User: The target is a nuclease A inhibitor family protein from Hymenobacteraceae, possibly a single domain of it, and the starting design is an 85-residue minibinder.

Target: MNQEQLKQELKKAADGLLMLSETEEAIECFFHEKPDHEPFTPDLVVKWAGKPAGKKVEVQELDYFFRNMVREDPDEGPQQHEQAARFRNLVATLKELLQDVKVYKIDEIGVDVYILGRTPDGDYAGYKTIVVET

Starting design: NMMLQMILRTLLRILKVYLDMYRGVMAKIYKKMREIAAKAKKHGPAATKKLRKELKKLKKEAGRLEKIVMELLRMIFETKAALAQ

Computed backbone of the complex, before any changes:
Amino acid sequence: MNQEQLKQELKKAADGLLMLSETEEAIECFFHEKPDHEPFTPDLVVKWAGKPAGKKVEVQELDYFFRNMVREDPDEGPQQHEQAARFRNLVATLKELLQDVKVYKIDEIGVDVYILGRTPDGDYAGYKTIVVET
Amino acid sequence: NMMLQMILRTLLRILKVYLDMYRGVMAKIYKKMREIAAKAKKHGPAATKKLRKELKKLKKEAGRLEKIVMELLRMIFETKAALAQ
Repeated sequence: MNQEQLKQELKKAADGLLMLSETEEAIECFFHEKPDHEPFTPDLVVKWAGKPAGKKVEVQELDYFFRNMVREDPDEGPQQHEQAARFRNLVATLKELLQDVKVYKIDEIGVDVYILGRTPDGDYAGYKTIVVET
Repeated sequence: NMMLQMILRTLLRILKVYLDMYRGVMAKIYKKMREIAAKAKKHGPAATKKLRKELKKLKKEAGRLEKIVMELLRMIFETKAALAQ
């Protein structure tokens, strides 16, 4: 699968899907070429987001981040169950297409969340979204 | 409790408005910081005085919006706690 096909599969998996927290936010595809002259660190995600150096970033495991989104809640109706299936497919797509997928949370109100893994070419791909928690 | 549920829904709608405003102002702050850095490099730091005044105004507005958003988040937390009782 070439890199354009990979980007199309990521977009398809997230199409029409909203990130659920205190607010509902878009899930946007994200891509960045591998870093020049330095190894990847989570601090580079802050730079890729266009934010000042030194903002804190937390790293979270993919399955942990999505833990409450992928479960069908028996107290909820078919719409929630369909959304859970959509999130299960999103997680599976990320694991199929990318390596070492992690969740990068940039420390600010309305947390910027980057869900990124490495492509076969060594670049970084996945999603960016916003999470609001009380 | 129907009243608490209505309060919660109202708070969430207000939160979305103010959060969007806050994030919009923060984006302007980050853009202005980059503009200041570029102008200082090209024309020296003294050339940035007007831009730095504009940045200060943006930071003041961001601070006001931040306080409103944090208070809304606190009220939402408390309303959800009351609903759980």

How does the binder sit?

Expert: Two helices lie mostly against target loops. On the first, Leu12 and Lys16 meet the target's Glu22 and Glu25, while Leu19, Tyr22 and Arg23 gather around its Ile109 and Gly110. Further along, Tyr30 and Arg34 reach the target's Gly50–Pro52 loop. The second helix touches the target's Ile109, Thr134 and Glu22. All structures and outcomes here are computed predictions, not measurements.

User: With that design as the template, is binding diminished in the Leu12→Ala/Lys16→Tyr/Leu19→Ser/Tyr30→Met candidate?

Expert: Yes, predicted binding is greatly diminished, and no reliable pose emerges. The replacements remove Lys16's salt bridge to the target's Glu25 and Tyr30's hydrogen bond to its Glu108, and shrink two contacting leucines. Any of these losses could contribute.

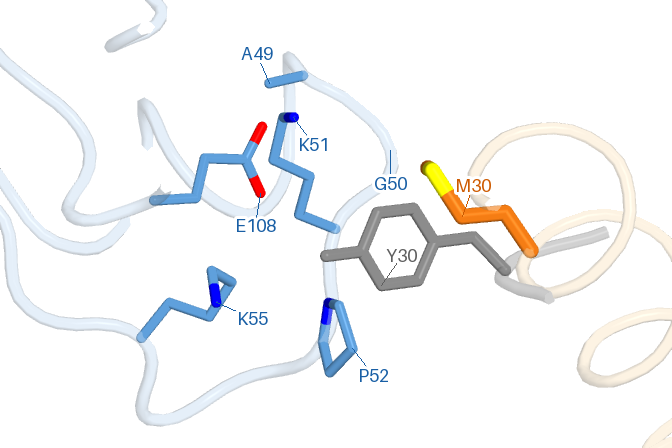
Tyr30→Met laid onto the template's pose near the target's Lys51, Pro52 and Glu108, with the old side chain gray, the new one orange and target residues blue. Only one of the repeated predictions is pictured each time, with dashes for its possible hydrogen bonds; the text goes by what most predictions agree on, which may be fewer bonds.

User: Is binding better after Leu15→Tyr/Leu19→Gln/Arg23→Thr/Leu73→Ser, or not?

Expert: Not. It's predicted to be far worse, with the binder's position uncertain. Arg23 forms salt bridges with the target's Glu108 and Asp112, which short, neutral threonine cannot reproduce. Polar replacements for Leu19 and Leu73 probably weaken hydrophobic packing too.

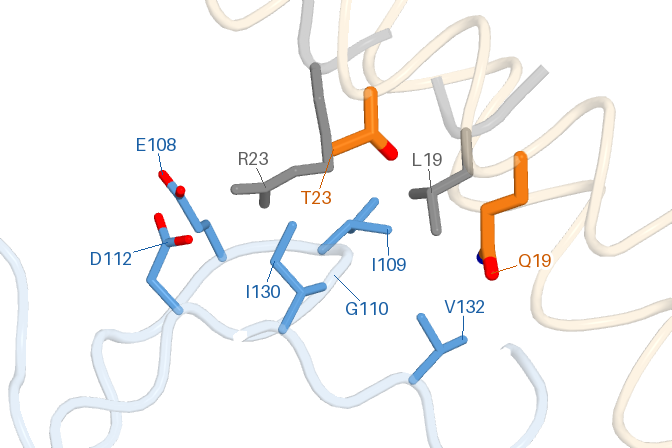
Arg23→Thr and Leu19→Gln laid onto the template's pose near the target's Glu108, Ile109 and Asp112.

User: Will Lys16→Leu/Tyr22→Leu/Val69→Phe let the binder engage the target more strongly?

Expert: No, much less strongly in the prediction, which finds no dependable placement. Leucine cannot pair with the target's Glu25 as Lys16 does. Around the target's Ile109, Tyr22 loses its ring and the grazing Val69 gains one, perhaps spoiling the fit.

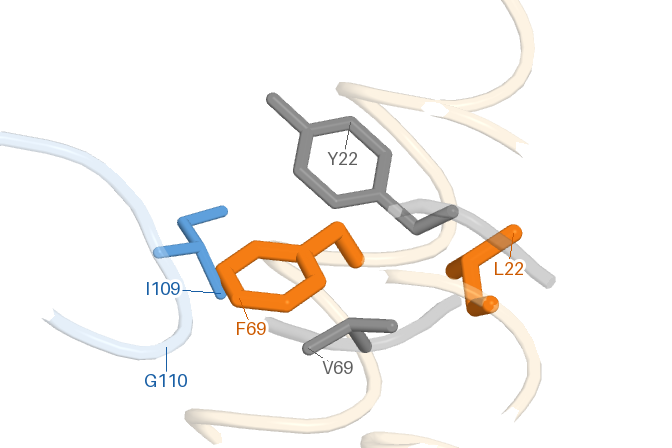
Val69→Phe and Tyr22→Leu laid onto the template's pose beside the target's Ile109 and Gly110.

User: Does Met21→Gln/Ile29→Val/Met75→Gln/Phe77→Lys reduce binding?

Expert: No, it increases predicted binding, and this candidate becomes the template. Only position 77 touches the target, brushing Thr134 before and after. Elsewhere, Tyr30 gains contact with the target's Lys55 and Leu19 loses its Ile109. A less greasy surface may suit the helices, but the contacts don't clearly explain the gain.

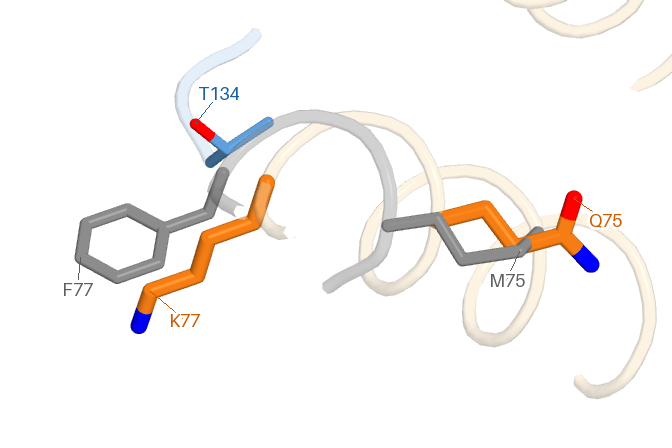
Phe77→Lys and Met75→Gln, with the target's Thr134.

User: What would you expect Lys16→Val/Tyr22→Val/Met33→Phe to do to the strength of binding, if anything?

Expert: Probably weaken it severely; the modelled complex is unreliable. Valine offers neither Lys16's charge nor Tyr22's broad surface against the target's Ile109, and it favors helices less. Rigid phenylalanine may also fit the target's Pro52 less easily than flexible Met33.

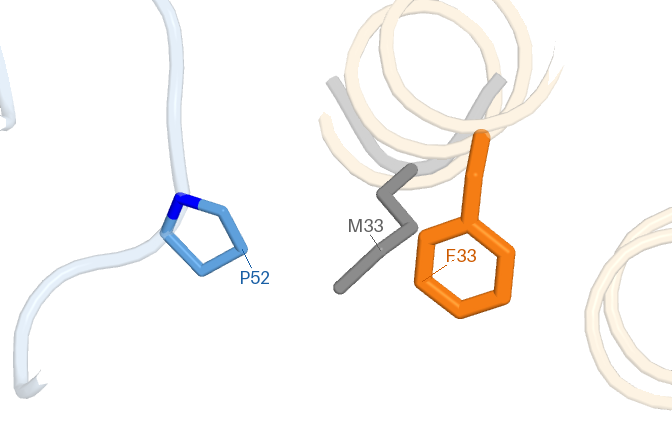
Met33→Phe laid onto the template's pose beside the target's Pro52.

User: Is binding diminished in the Gln5→Arg/Leu12→Arg/Val25→Thr candidate?

Expert: No; predicted binding is greatly enhanced, making this the new template. Leu12 merely rests against the target's Glu22, whereas Arg12 forms a salt bridge with it. Leu15 and Lys77 also settle against the target's Thr23 and Thr134, respectively. Positions 5 and 25 make no lasting contact, so the charge pair is the likeliest explanation, though it isn't isolated.

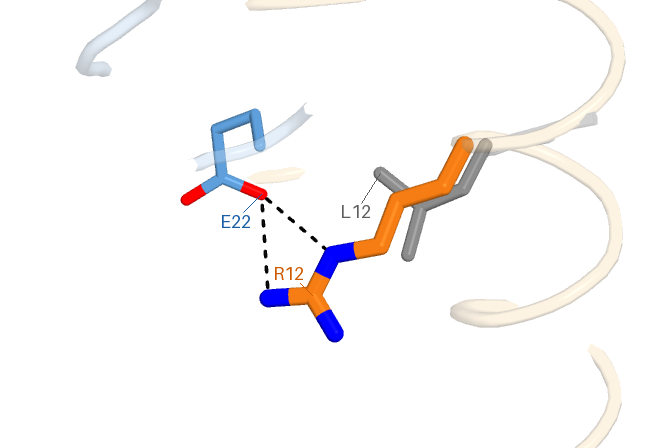
Leu12→Arg beside the target's Glu22.

User: Is binding better after Leu19→Arg/Tyr30→Phe/Val69→Leu, or not?

Expert: Not. The prediction is far worse. Arg19 trades contact with the target's Gly110 for a salt bridge to its Glu25, but Lys16 loses that same partner, suggesting competition. Phe30 keeps the target's Lys51 and Pro52, yet loses Lys55 and, lacking a hydroxyl, the hydrogen bond to Glu108. Leu69's closer contact with the target's Ile109 doesn't compensate.

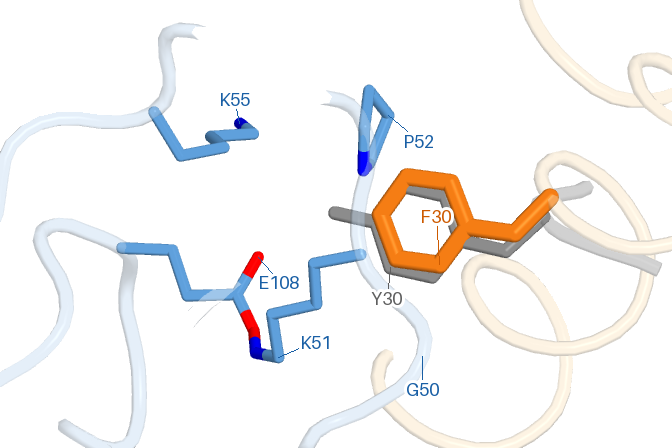
Tyr30→Phe among the target's Lys51, Pro52, Lys55 and Glu108.

User: Will Arg12→Met/Lys16→Tyr/Arg34→Lys/Glu66→Thr let the binder engage more strongly?

Expert: No, far less strongly by prediction, and without a trustworthy pose. The charges paired with the target's Glu22 and Glu25 vanish together, a plausible cause. Shorter side chains may also disturb Arg34's hydrogen bond to the target's Gly50 backbone and Glu66's contact with its Ile109.

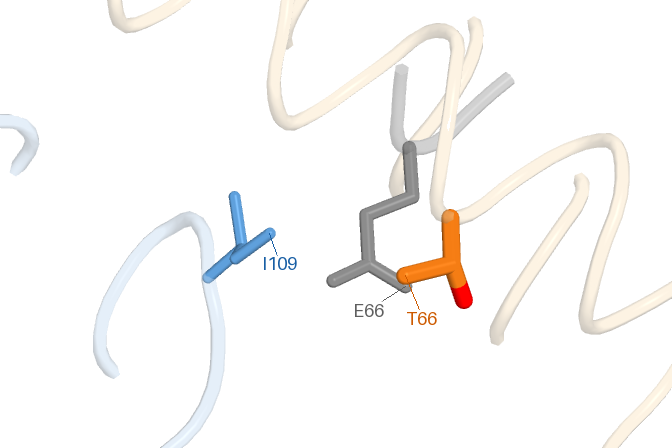
Glu66→Thr laid onto the template's pose beside the target's Ile109.

User: Does Arg12→Glu/Tyr22→Arg/Tyr30→Ser/Lys77→Glu reduce binding?

Expert: Yes, it sharply reduces predicted binding and leaves the docking unresolved. Glu12 would face the target's Glu22 with a like charge, turning attraction into repulsion. Both tyrosine rings disappear as well, and serine is probably too short to span Tyr30's contacts.

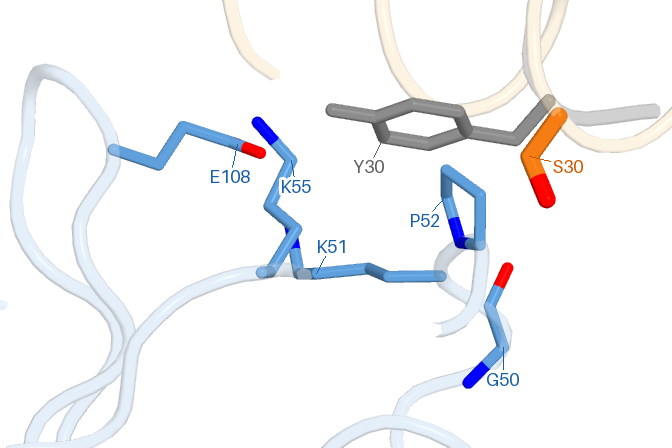
Tyr30→Ser laid onto the template's pose near the target's Lys51, Pro52 and Glu108.

User: What would you expect from Lys16→Arg/Tyr30→Trp/Met70→Tyr/Ile76→Thr?

Expert: Probably much weaker binding. Arg16 keeps the charge and touches the target's Thr23, but misses the salt bridge to Glu25. Trp30 leans on the target's Glu108 without hydrogen bonding, and Met33 loses the target's Pro52. Tyr70 and Thr76 keep their partners, and Lys80 gains a hydrogen bond to the target's Thr134. Similar chemistry seemingly cannot stand in for the right geometry.

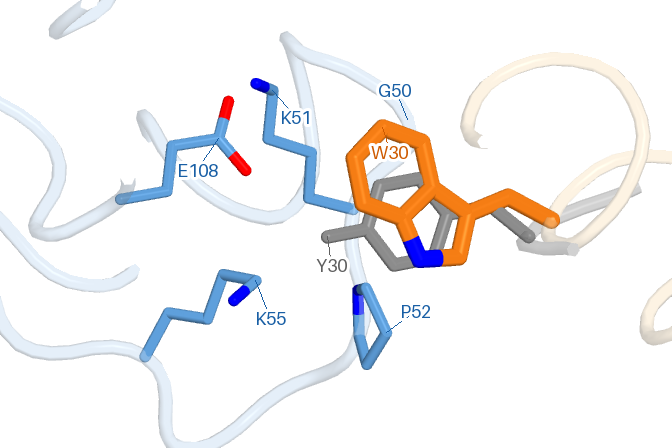
Tyr30→Trp among the target's Lys51, Pro52, Lys55 and Glu108.

User: Is binding diminished in the Val17→Ile/Arg52→Gln/Lys59→Glu candidate?

Expert: No, predicted binding is essentially undiminished, and the template stays. None of these positions holds a contact with the target before or after. Arg23 is no longer close to the target's like-charged Lys51, with no evident benefit.

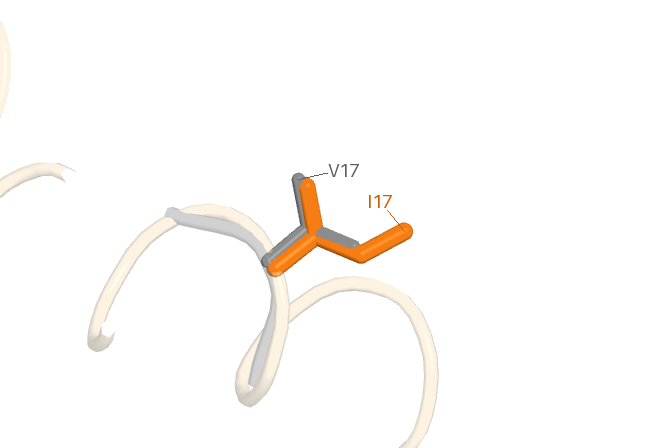
Val17→Ile, with no target residue near enough to draw.

User: Is binding better after Arg23→Tyr/Val69→Lys/Ile76→Gln, or not?

Expert: Not. It's predicted to be much worse, with no convincing arrangement. Tyrosine cannot keep Arg23's salt bridge to the target's Asp112. Meanwhile, Lys69 brings charge near the target's hydrophobic Ile109, and Gln76 replaces a nonpolar contact with its Thr134. The blame could be shared.

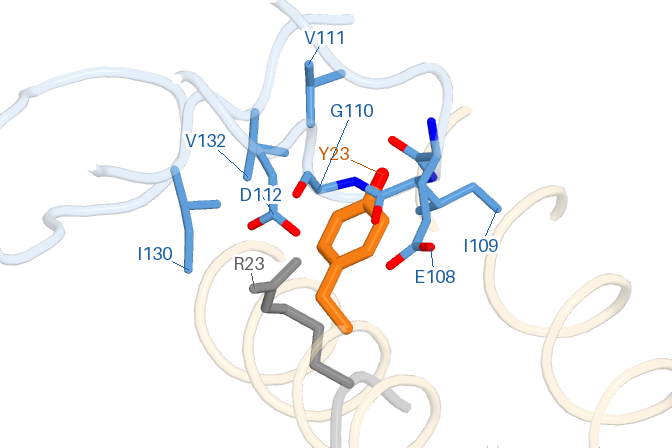
Arg23→Tyr laid onto the template's pose near the target's Gly110, Asp112 and Ile130.

User: Will Arg12→Leu/Arg23→Gly/Met33→Leu/Lys77→Leu let the binder engage more strongly?

Expert: No, predicted engagement is far weaker and the pose doubtful. Leu12 works in the starting design but forfeits the salt bridge to the target's Glu22. Gly23 seems more damaging, since it leaves no side chain to cover the target's Ile130 and can loosen the helix.

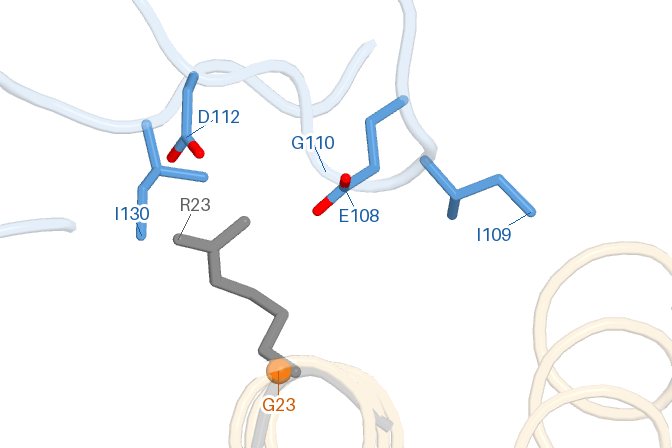
Arg23→Gly laid onto the template's pose near the target's Gly110, Asp112 and Ile130.

User: Does Arg23→Trp/Glu66→Asp/Ile76→Val reduce binding?

Expert: No, predicted binding roughly holds, though the template is kept. Trp23 gives up the salt bridge to the target's Asp112 but spreads over its Glu25, Ile130 and Val132 and hydrogen bonds to its Ile109 backbone. Asp66 still touches the target's Ile109, and Val76 adds its Glu22 to Thr134, while Leu15 and Leu19 lose contacts. Broad packing may therefore substitute for charge at position 23.

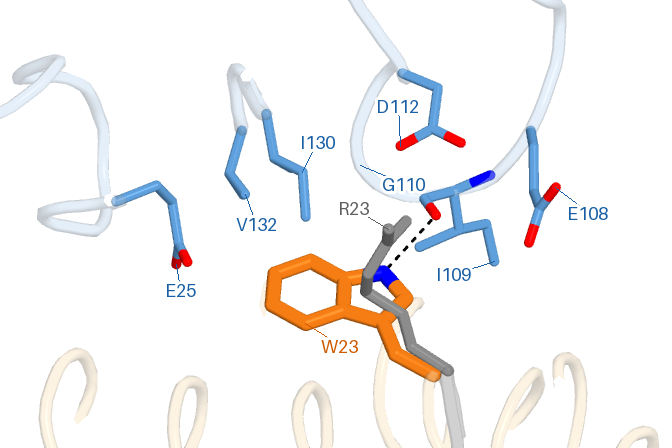
Arg23→Trp among the target's Glu25, Ile109, Ile130 and Val132.

User: What would you expect Leu19→Gln/Arg34→Asn/Met70→Tyr/Leu73→His to do to binding?

Expert: Probably weaken it greatly. Gln19 shifts from the target's Gly110 to its Val132, and the shorter Asn34 loses the hydrogen bond to its Gly50 backbone. Tyr70 stays on the target's Ile109. His73 gains a hydrogen bond to the target's Glu133 backbone and contact with Thr134, which Lys77 loses. The first helix's losses may outweigh that gain.

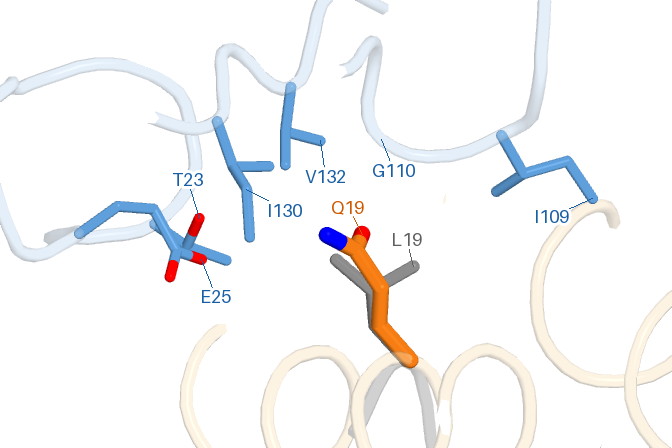
Leu19→Gln near the target's Ile109, Gly110 and Val132.

User: Is binding diminished in the Arg12→Trp/Glu66→Asp/Leu73→Arg/Lys77→Ile candidate?

Expert: Yes, heavily diminished in the prediction, with no secure placement. Trp12 cannot form a salt bridge with the target's Glu22, and Arg73 may crowd the target's Val132–Thr134 tail, which Leu73 only skims. Asp66 is a weaker suspect, being tolerated alongside Trp23.

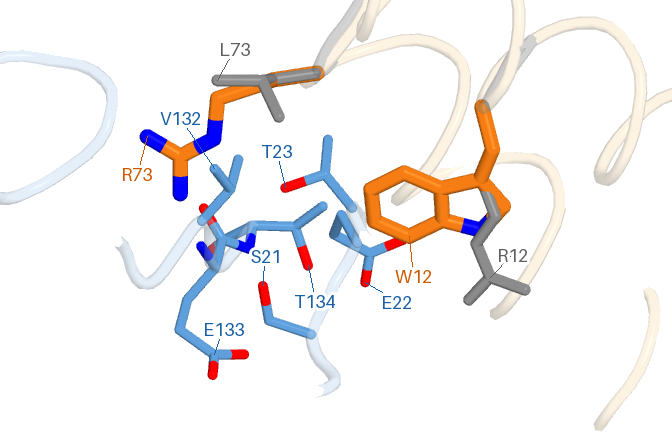
Arg12→Trp and Leu73→Arg laid onto the template's pose near the target's Glu22 and Val132–Thr134.

User: Is binding better after Ile7→Arg/Arg52→Gln/Lys59→Glu, or not?

Expert: Not better; it's predicted to be about unchanged, so the template remains. These positions stay clear of the interface, suggesting that charge matters mainly where it meets a partner.

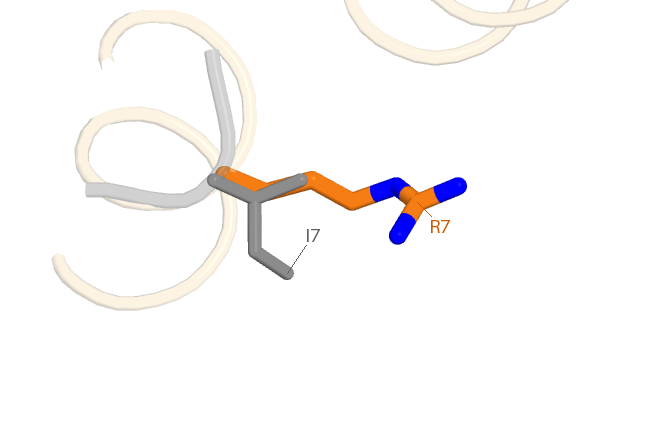
Ile7→Arg, with no target residue within drawing range.

User: Will Arg12→Leu/Tyr30→Asn/Glu66→Phe/Lys77→Phe let the binder engage more strongly?

Expert: No, much less strongly as modelled, and the pose is uncertain. Leu12 and Phe77 restore starting residues, giving up the salt bridge to the target's Glu22. Asn30 probably cannot both cover the target's Pro52 and reach its Glu108, while Phe66 may crowd its Ile109.

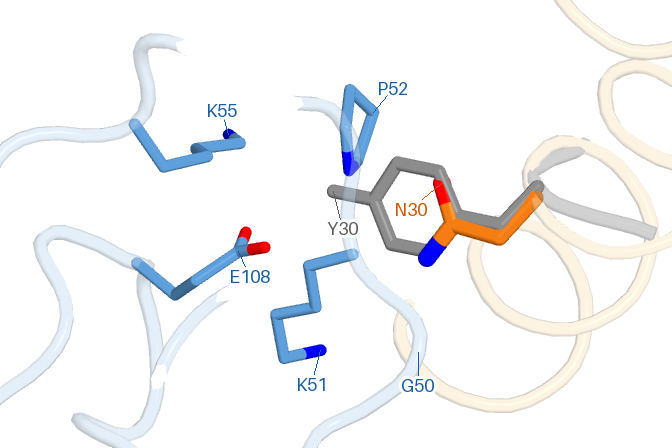
Tyr30→Asn near the target's Lys51, Pro52, Lys55 and Glu108.

User: Does Leu15→Asp/Arg23→Pro/Lys77→Arg reduce binding?

Expert: Yes, predicted binding falls steeply, with no credible pose. Proline removes Arg23's side-chain interactions and probably kinks the helix. Asp15 swaps a nonpolar contact with the target's Thr23 for a negative charge beside an acidic loop. Arg77 looks milder, but its effect can't be separated.

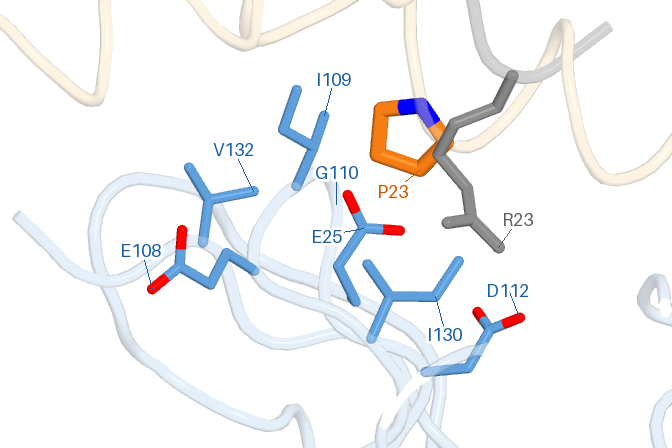
Arg23→Pro near the target's Gly110, Asp112 and Ile130.

User: Which design is best overall?

Expert: The template carrying Met21→Gln/Ile29→Val/Met75→Gln/Phe77→Lys and Gln5→Arg/Leu12→Arg/Val25→Thr. It is predicted to bind far better than the starting design, with a confidently modelled interface.

Final design: NMMLRMILRTLRRILKVYLDQYRGTMAKVYKKMREIAAKAKKHGPAATKKLRKELKKLKKEAGRLEKIVMELLRQIKETKAALAQ

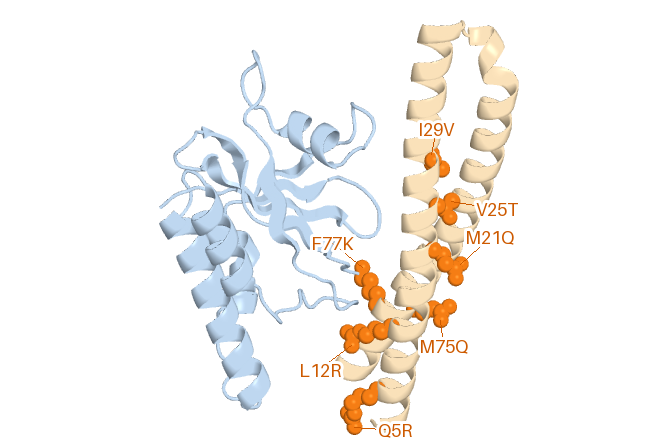
The whole final complex, with the target pale blue, the binder pale orange and side chains that differ from the start as orange spheres.

User: What does this target want from a binder?

Expert: The predictions favor positive charges facing the target's acidic loop: Arg12 and Lys80 for Glu22, and Lys16 for Glu25. Binder position 23 appears to need a large side chain that covers the target's Ile130 and hydrogen bonds to the nearby backbone, as arginine and tryptophan both do. Tyr30 supplies a ring for the target's Lys51 and Pro52 and a hydroxyl for its Glu108, with Met33 and Arg34 holding the same Gly50–Pro52 loop.

They also favor keeping the binder's Leu15, Leu19, Tyr22 and Met70 as packing against the target's Thr23, Gly110 and Ile109, and a modest nonpolar side chain at position 76 against its Thr134. Binder positions away from the interface tolerate more variety.

They disfavor acidic binder residues facing the target's Glu22–Glu25 loop, polar replacements for Leu19, small residues or proline at position 23, and giving up Lys16 or Tyr30. Because every candidate combines several replacements, these preferences remain inferences.